Designing a nanobody against a Seleniivibrio receiver domain

The site on this target, a response regulator receiver domain-containing protein from Seleniivibrio, posed a problem of mixed chemistry. Its largely helical surface set greasy side chains, which favor burial, beside charged and polar ones, which need water or a partner. All structures and affinities here came from computational prediction, and none was measured.

Target sequence: MRKRVLLIDDEEYFRSSVKIALKREGIQVTDEQDGTDGMRNIMLSMSTGDLYDLIILDIMMPGLTGIDILEFILQNELDIPVIVVTGYMDYDLRFFCSNIKRIKVMEKPFSHDMLVSEVLSMLSGGANER

Starting nanobody, numbered sequentially along the chain: QVQLQESGGGLVQPGGSLRLSCAASGDVSLILMMGWYRQSPGKQRELVATINSGGKKHHVYSVKGRFTISRENAKNAWYLQMNSLKPEDTGVYYCHALLRGGNDSWGQGTQVTVSS

Predicted complex (target, then binder):
Amino acid sequence: MRKRVLLIDDEEYFRSSVKIALKREGIQVTDEQDGTDGMRNIMLSMSTGDLYDLIILDIMMPGLTGIDILEFILQNELDIPVIVVTGYMDYDLRFFCSNIKRIKVMEKPFSHDMLVSEVLSMLSGGANER
Amino acid sequence: QVQLQESGGGLVQPGGSLRLSCAASGDVSLILMMGWYRQSPGKQRELVATINSGGKKHHVYSVKGRFTISRENAKNAWYLQMNSLKPEDTGVYYCHALLRGGNDSWGQGTQVTVSS
């Protein structure tokens, strides 16, 4: 069973580091530098019926924001775990945390090892409700 | 194969309204989701709105409350009603169809210019 992760973040070094670390864990990673390309990948996965197993999502990106992606996920009732990576926490994230079943927020800064550990935990289905 | 034809673009004053239309032809049964995208000068193409086959709509934050995507099944037509237009809404607007089997189709684009 191959796990597929979509990584959407505009920081190239971060994307490269996380992608390498996740690949070492046997995870197939698709990475995008902006929300528009990330959204299109989500839509294409819907059209094949082979959704991503987890999305790692930066909120503050040029163009289409992480908030737009979270709204799309919620409105289309997509059952995909989401890890939000952000340097900023506000009211809008609390709404999504209450309404998306499997969501985790990780506030920068953190090590990519910490992110990989969280990814693996969420991909194993996590014993707790989410 | 699905072909998309946009219409309805033009020049409009700030605060004005336009209605874009998208007519689909070909194997329209393949369409899972329709959307509108826009591309402003010097920027990447960005999503504006979507509507799925069940009628559920999504509008991006920047247009929420001002733009409305809709469809008319009898005509295989989709619309974008654009109200309270701003200069930052200027761009080429594209109709987009997400197709069963992992493909998509794009229209040719229609220019919207919001200028006083």

Initially, the nanobody's Met33 (CDR1) and His58 (CDR2) rested on target Phe72, and its framework Leu47 covered Met39, Met43 and Leu64. CDR3 lay along target Arg40, Met43, Leu44 and Ser47. Each step mutated the template, the best design so far, and was compared with it.

The first step, M33F+K56V, ranked far better and became the template. Met33 had packed only on target Phe72, whereas Phe33 also reached Met43 and Met46. In CDR2, Val56 replaced a salt bridge to target Glu77 with packing on Gln75. The ring's wider hydrophobic coverage was a plausible cause, although neither mutation was tried alone.

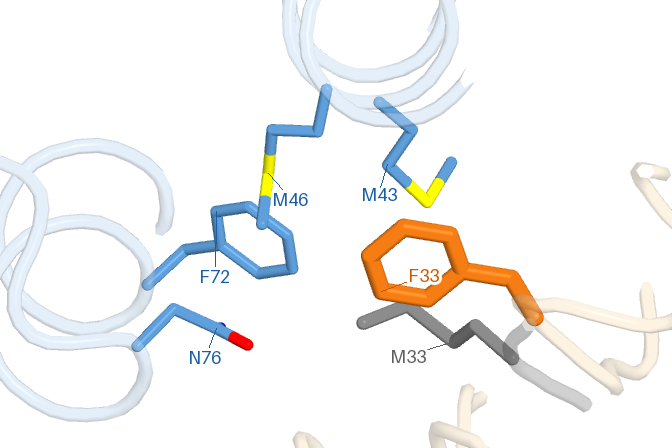
M33F beside target Met43, Met46 and Phe72, with the old side chain gray, the new one orange and target residues blue. The close-ups each come from a single predicted structure, whose polar contacts are dashed; the text goes by what most predictions agree on, which may be fewer bonds.

R100A+D104T, in CDR3, gave much lower predicted affinity. Arg100 had only grazed target Ser47, but Asp104 had formed a salt bridge with Arg40, which neutral threonine cannot make. That loss may have mattered more, though the variant had no reliable pose to inspect.

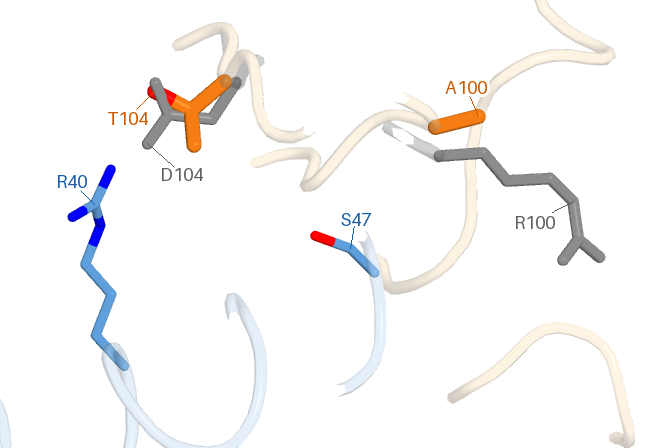
R100A+D104T near target Arg40 and Ser47, overlaid on the template's pose.

With G101I, the design ranked far worse. Gly101 had hydrogen-bonded to target Ser47, backbone to backbone, and the variant could not be placed with confidence. Glycine allows backbone angles that isoleucine resists, so the loop may have lost the shape needed for that bond.

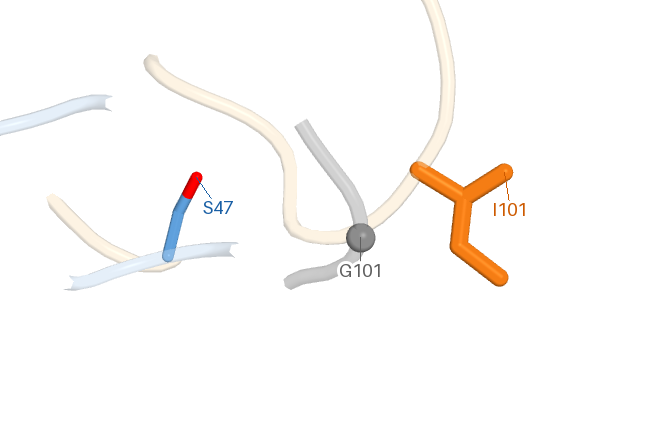
G101I near target Ser47, overlaid on the template's pose.

F33L+G102F lowered predicted affinity sharply and left the binding mode uncertain. It removed the ring from target Met43, Met46 and Phe72 and added one where Gly102 had skimmed Leu44, Ser47 and Thr48. Lost packing or a crowded CDR3 could each have been responsible.

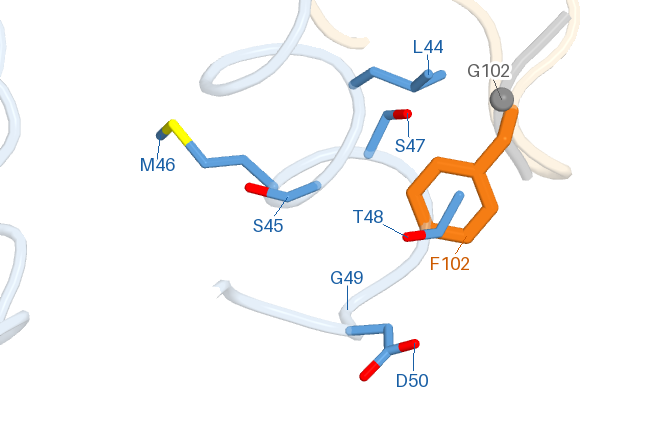
G102F near target Leu44, Ser47 and Thr48, overlaid on the template's pose.

R100K+G101R ranked worse. Neither new residue held a stable contact with the target, and Gly101's backbone bond to Ser47 disappeared. Since lysine preserved the charge at 100, replacing the glycine seemed the likelier cause.

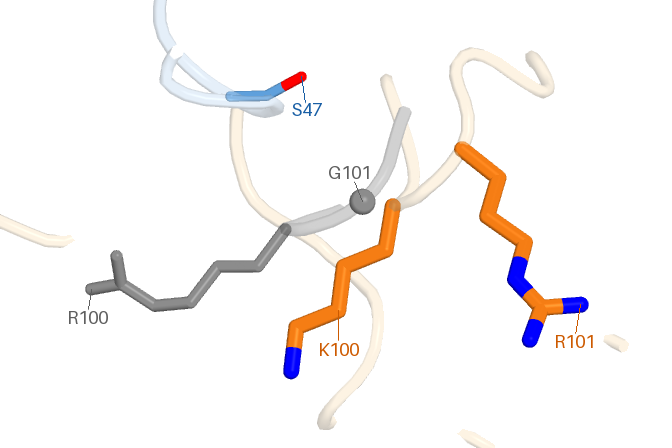
R100K+G101R beside target Ser47.

Predicted affinity was far lower for G102W, which produced no dependable pose. This single mutation suggested that the spot where Gly102 brushed target Leu44, Ser47 and Thr48 could not accommodate a large ring.

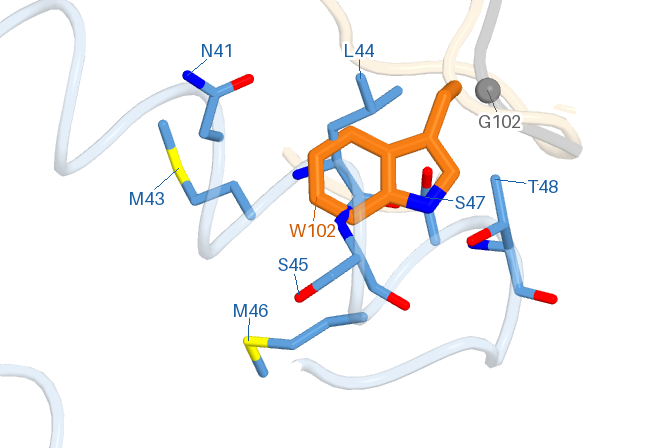
G102W near target Leu44, Ser47 and Thr48, overlaid on the template's pose.

H58F raised predicted affinity and was carried forward. His58 had packed on target Asp68 and Phe72 and hydrogen-bonded to Gln75. Phe58 gave up that bond but added packing on Met39 and Glu71, while the framework lost its contacts with Thr36. A nonpolar ring apparently suited the surface around Met39 and Phe72 well enough to outweigh those losses.

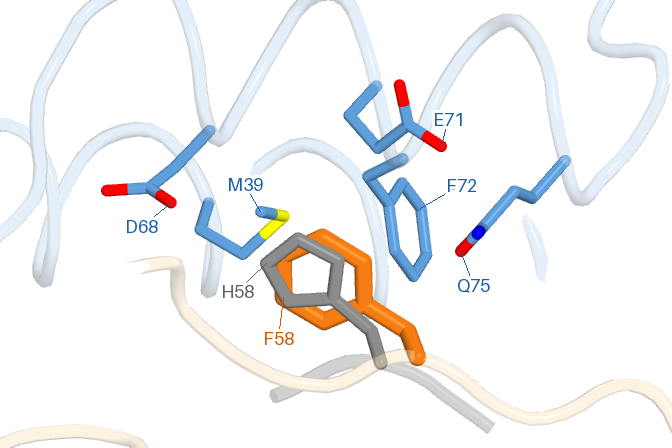
H58F among target Met39, Asp68, Glu71, Phe72 and Gln75.

L99S+G102H ranked worse. Position 99 in CDR3 stayed marginal to target Ser47, while His102 gained packing on Leu44 and Thr48 and the framework regained Thr36. However, Gly101 lost its bond to Ser47, and the nanobody's Thr50 came off Met43. The added side chain may have nudged the loop out of position.

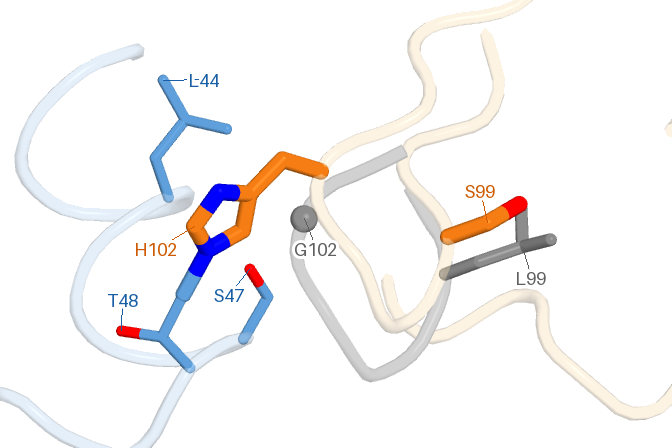
L99S+G102H beside target Leu44, Ser47 and Thr48.

For F33M+F58R, predicted affinity fell steeply. Both rings that had packed on target Phe72 were gone, and no trustworthy pose emerged. Arginine might have seemed a match for nearby Asp68 and Glu71, but it probably made a poor substitute against Met39 and Phe72.

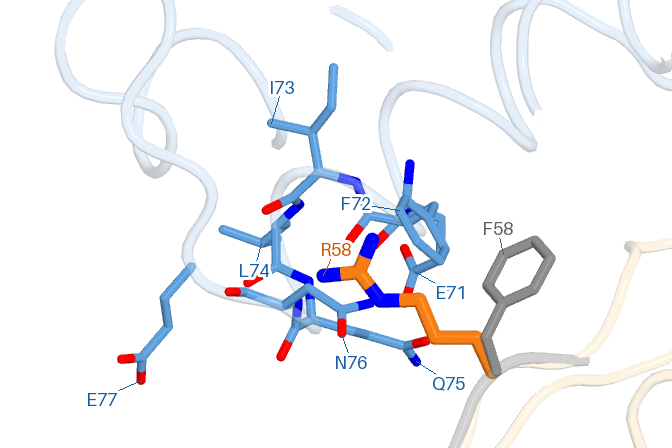
F58R near target Glu71, Phe72 and Gln75, overlaid on the template's pose.

L98I+D104E, both in CDR3, ranked better and became the template. Ile98 kept leucine's packing on target Met43 and Leu44 but let go of Ser47. Glu104 preserved the salt bridge to Arg40 and, being one carbon longer, also packed on Arg40 and Leu44. The framework contacts with Thr36 returned, and Gly102 now made a backbone bond to Ser47. Glutamate's reach offered a reasonable explanation, but its share could not be separated from isoleucine's.

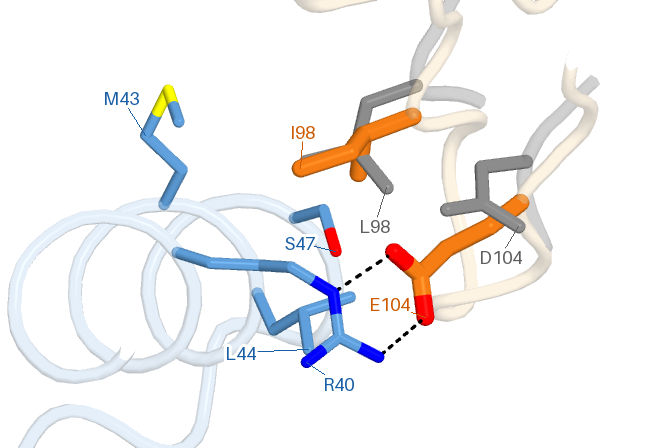
L98I+D104E against target Arg40, Met43, Leu44 and Ser47.

F58I+G102Q brought a large drop in predicted affinity. Ile58 retained target Glu71 and Phe72 but missed Met39 and Asp68. Gln102 kept the backbone bond to Ser47 and added packing on Leu44 and Thr48, yet framework Tyr61 lost its bond to Asp68 and Glu104 slipped off Leu44. The gains at 102 apparently failed to cover the losses elsewhere.

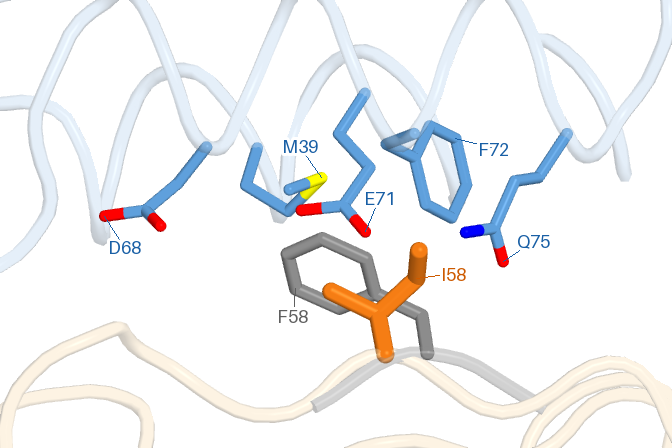
F58I among target Met39, Asp68, Glu71 and Phe72.

F33S ranked worse. Where phenylalanine had spanned target Met43, Met46 and Phe72, serine scarcely reached Met43. Made alone, this mutation showed that position 33 mattered, most likely by burying that hydrophobic patch.

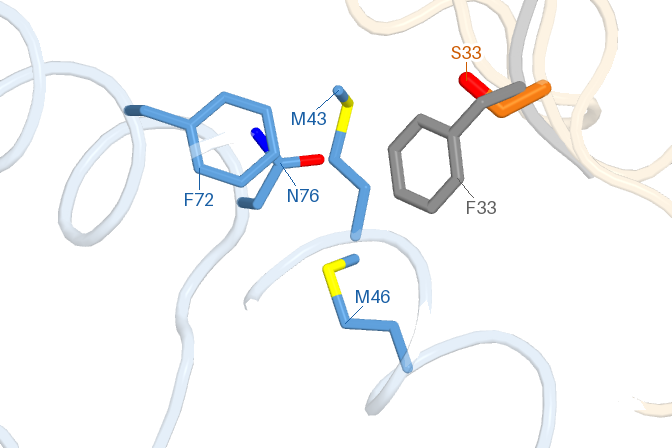
F33S beside target Met43, Met46 and Phe72.

Under F33M+T50W, predicted affinity was much lower. Met33 held only target Met43, losing Met46 and Phe72. In CDR2, Trp50 kept threonine's contact with Met43 and added Phe72, but Val56 lost Gln75. A ring supplied from position 50 did not appear to replace the one at 33.

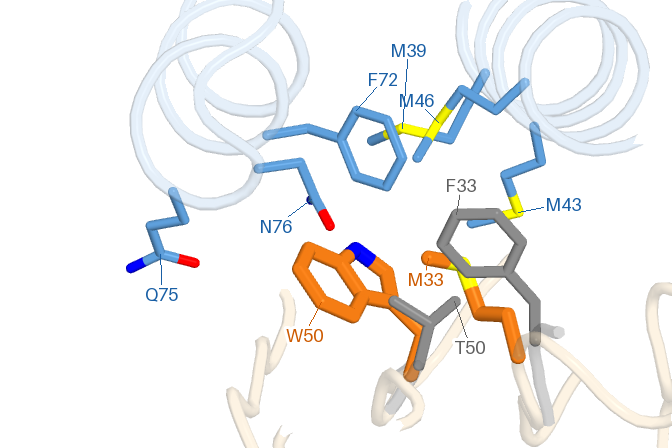
F33M+T50W facing target Met43, Met46 and Phe72.

R100N left predicted affinity essentially unchanged, and the template was kept. Asparagine, like arginine, only brushed target Ser47. The charge at 100 thus looked dispensable, which pointed toward the partner mutations in the earlier R100A and R100K pairs.

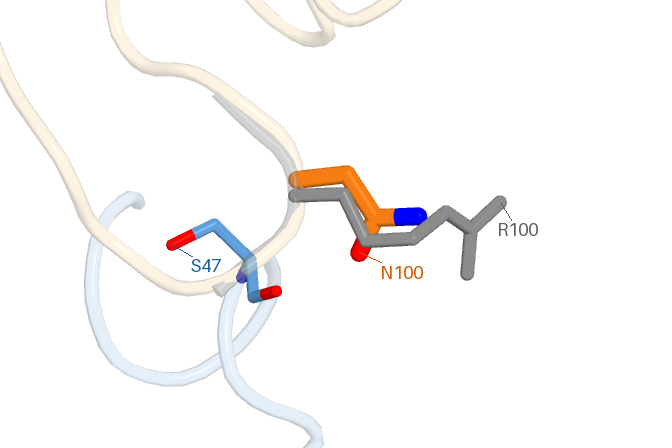
R100N beside target Ser47.

F33Y+I98K ranked far worse and yielded no credible pose. It added a hydroxyl to the ring covering target Met43, Met46 and Phe72, and put a charge where Ile98 had packed on Met43 and Leu44. Burying either polar group could have been costly, and lysine might also have been repelled by Arg40.

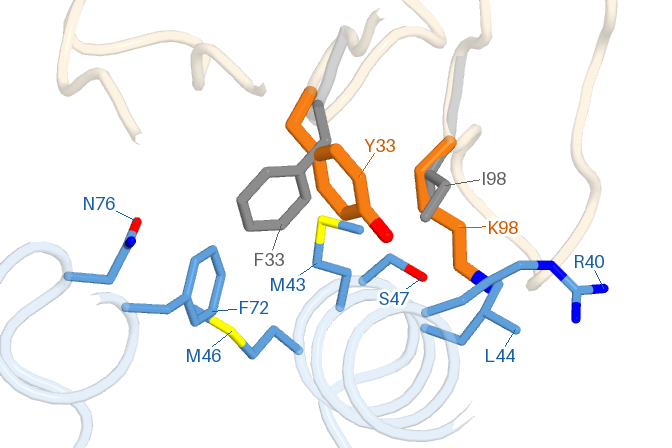
F33Y+I98K near target Arg40, Met43, Leu44 and Phe72, overlaid on the template's pose.

Predicted affinity was lower with F33L+F58W, and the nanobody shifted on the target. Leu33 kept Met43 but traded Met46 and Phe72 for Arg40 and Leu44, while Trp58 gained Met43 and Leu64 and lost Glu71. The nanobody's Leu32 picked up contacts around target Ser47, but its framework lost Thr36 and Met39. A smaller residue at 33 and a larger one at 58 seemingly forced a poorer fit.

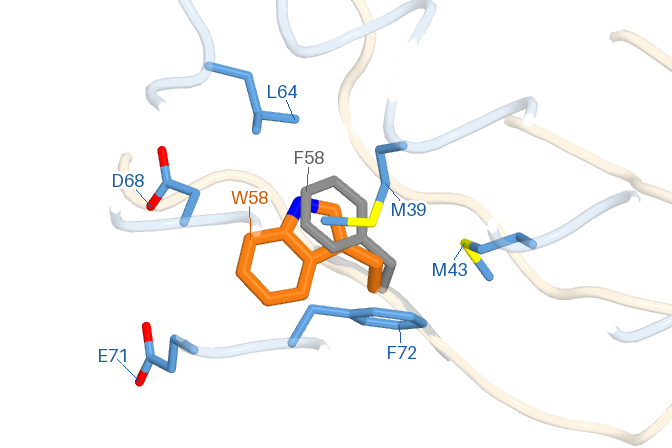
F58W near target Met39, Met43, Leu64 and Phe72, with the old binder overlaid on the new pose.

F33G+T50N ranked far worse. Asn50 still packed on target Met43, as threonine had, but Gly33 made no lasting contact. Uncovering Met46 and Phe72 probably contributed, in keeping with the serine result.

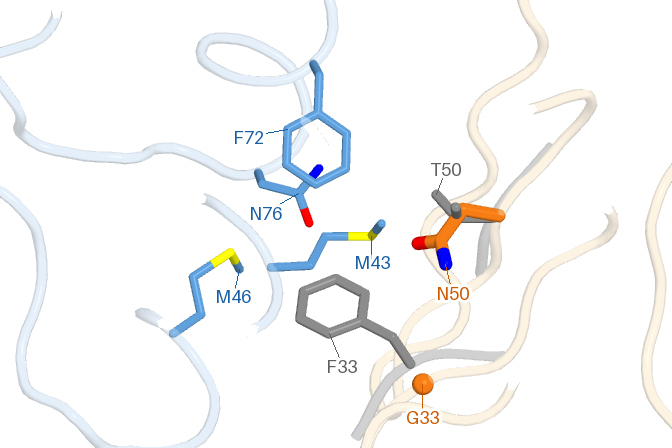
F33G+T50N beside target Met43, Met46 and Phe72.

The best design overall carried M33F+K56V+H58F+L98I+D104E. It ranked far better than the starting nanobody, and its interface was predicted with confidence.

Final sequence: QVQLQESGGGLVQPGGSLRLSCAASGDVSLILFMGWYRQSPGKQRELVATINSGGVKFHVYSVKGRFTISRENAKNAWYLQMNSLKPEDTGVYYCHAILRGGNESWGQGTQVTVSS

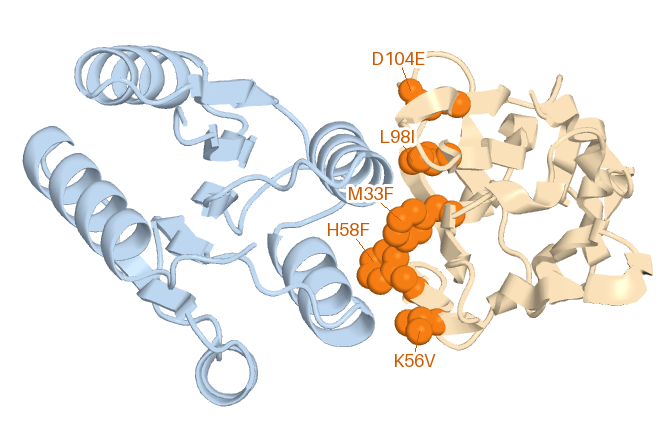
The final complex, with the target pale blue, the nanobody pale orange and side chains differing from the start as orange spheres.

The predictions favored a hydrophobic core built on two phenylalanines, Phe33 over target Met43, Met46 and Phe72, and Phe58 over Met39 and Phe72. Beside them, they favored an aliphatic residue at 98 against target Met43 and Leu44, and an acid at 104 paired with Arg40, with glutamate in the best design. Glycines at 101 and 102 let the CDR3 backbone bond to target Ser47. Val56 on target Gln75 and framework contacts with Thr36, Leu64 and Asp68 completed the rim, while position 100 tolerated asparagine.

The predictions argued against replacing either glycine, even when the new side chain gained contacts, and against shrinking residue 33. On the weaker evidence of paired mutations, they also disfavored a positive charge at 58 or 98, exchanging Phe58 for isoleucine or tryptophan, and removing the acid at 104.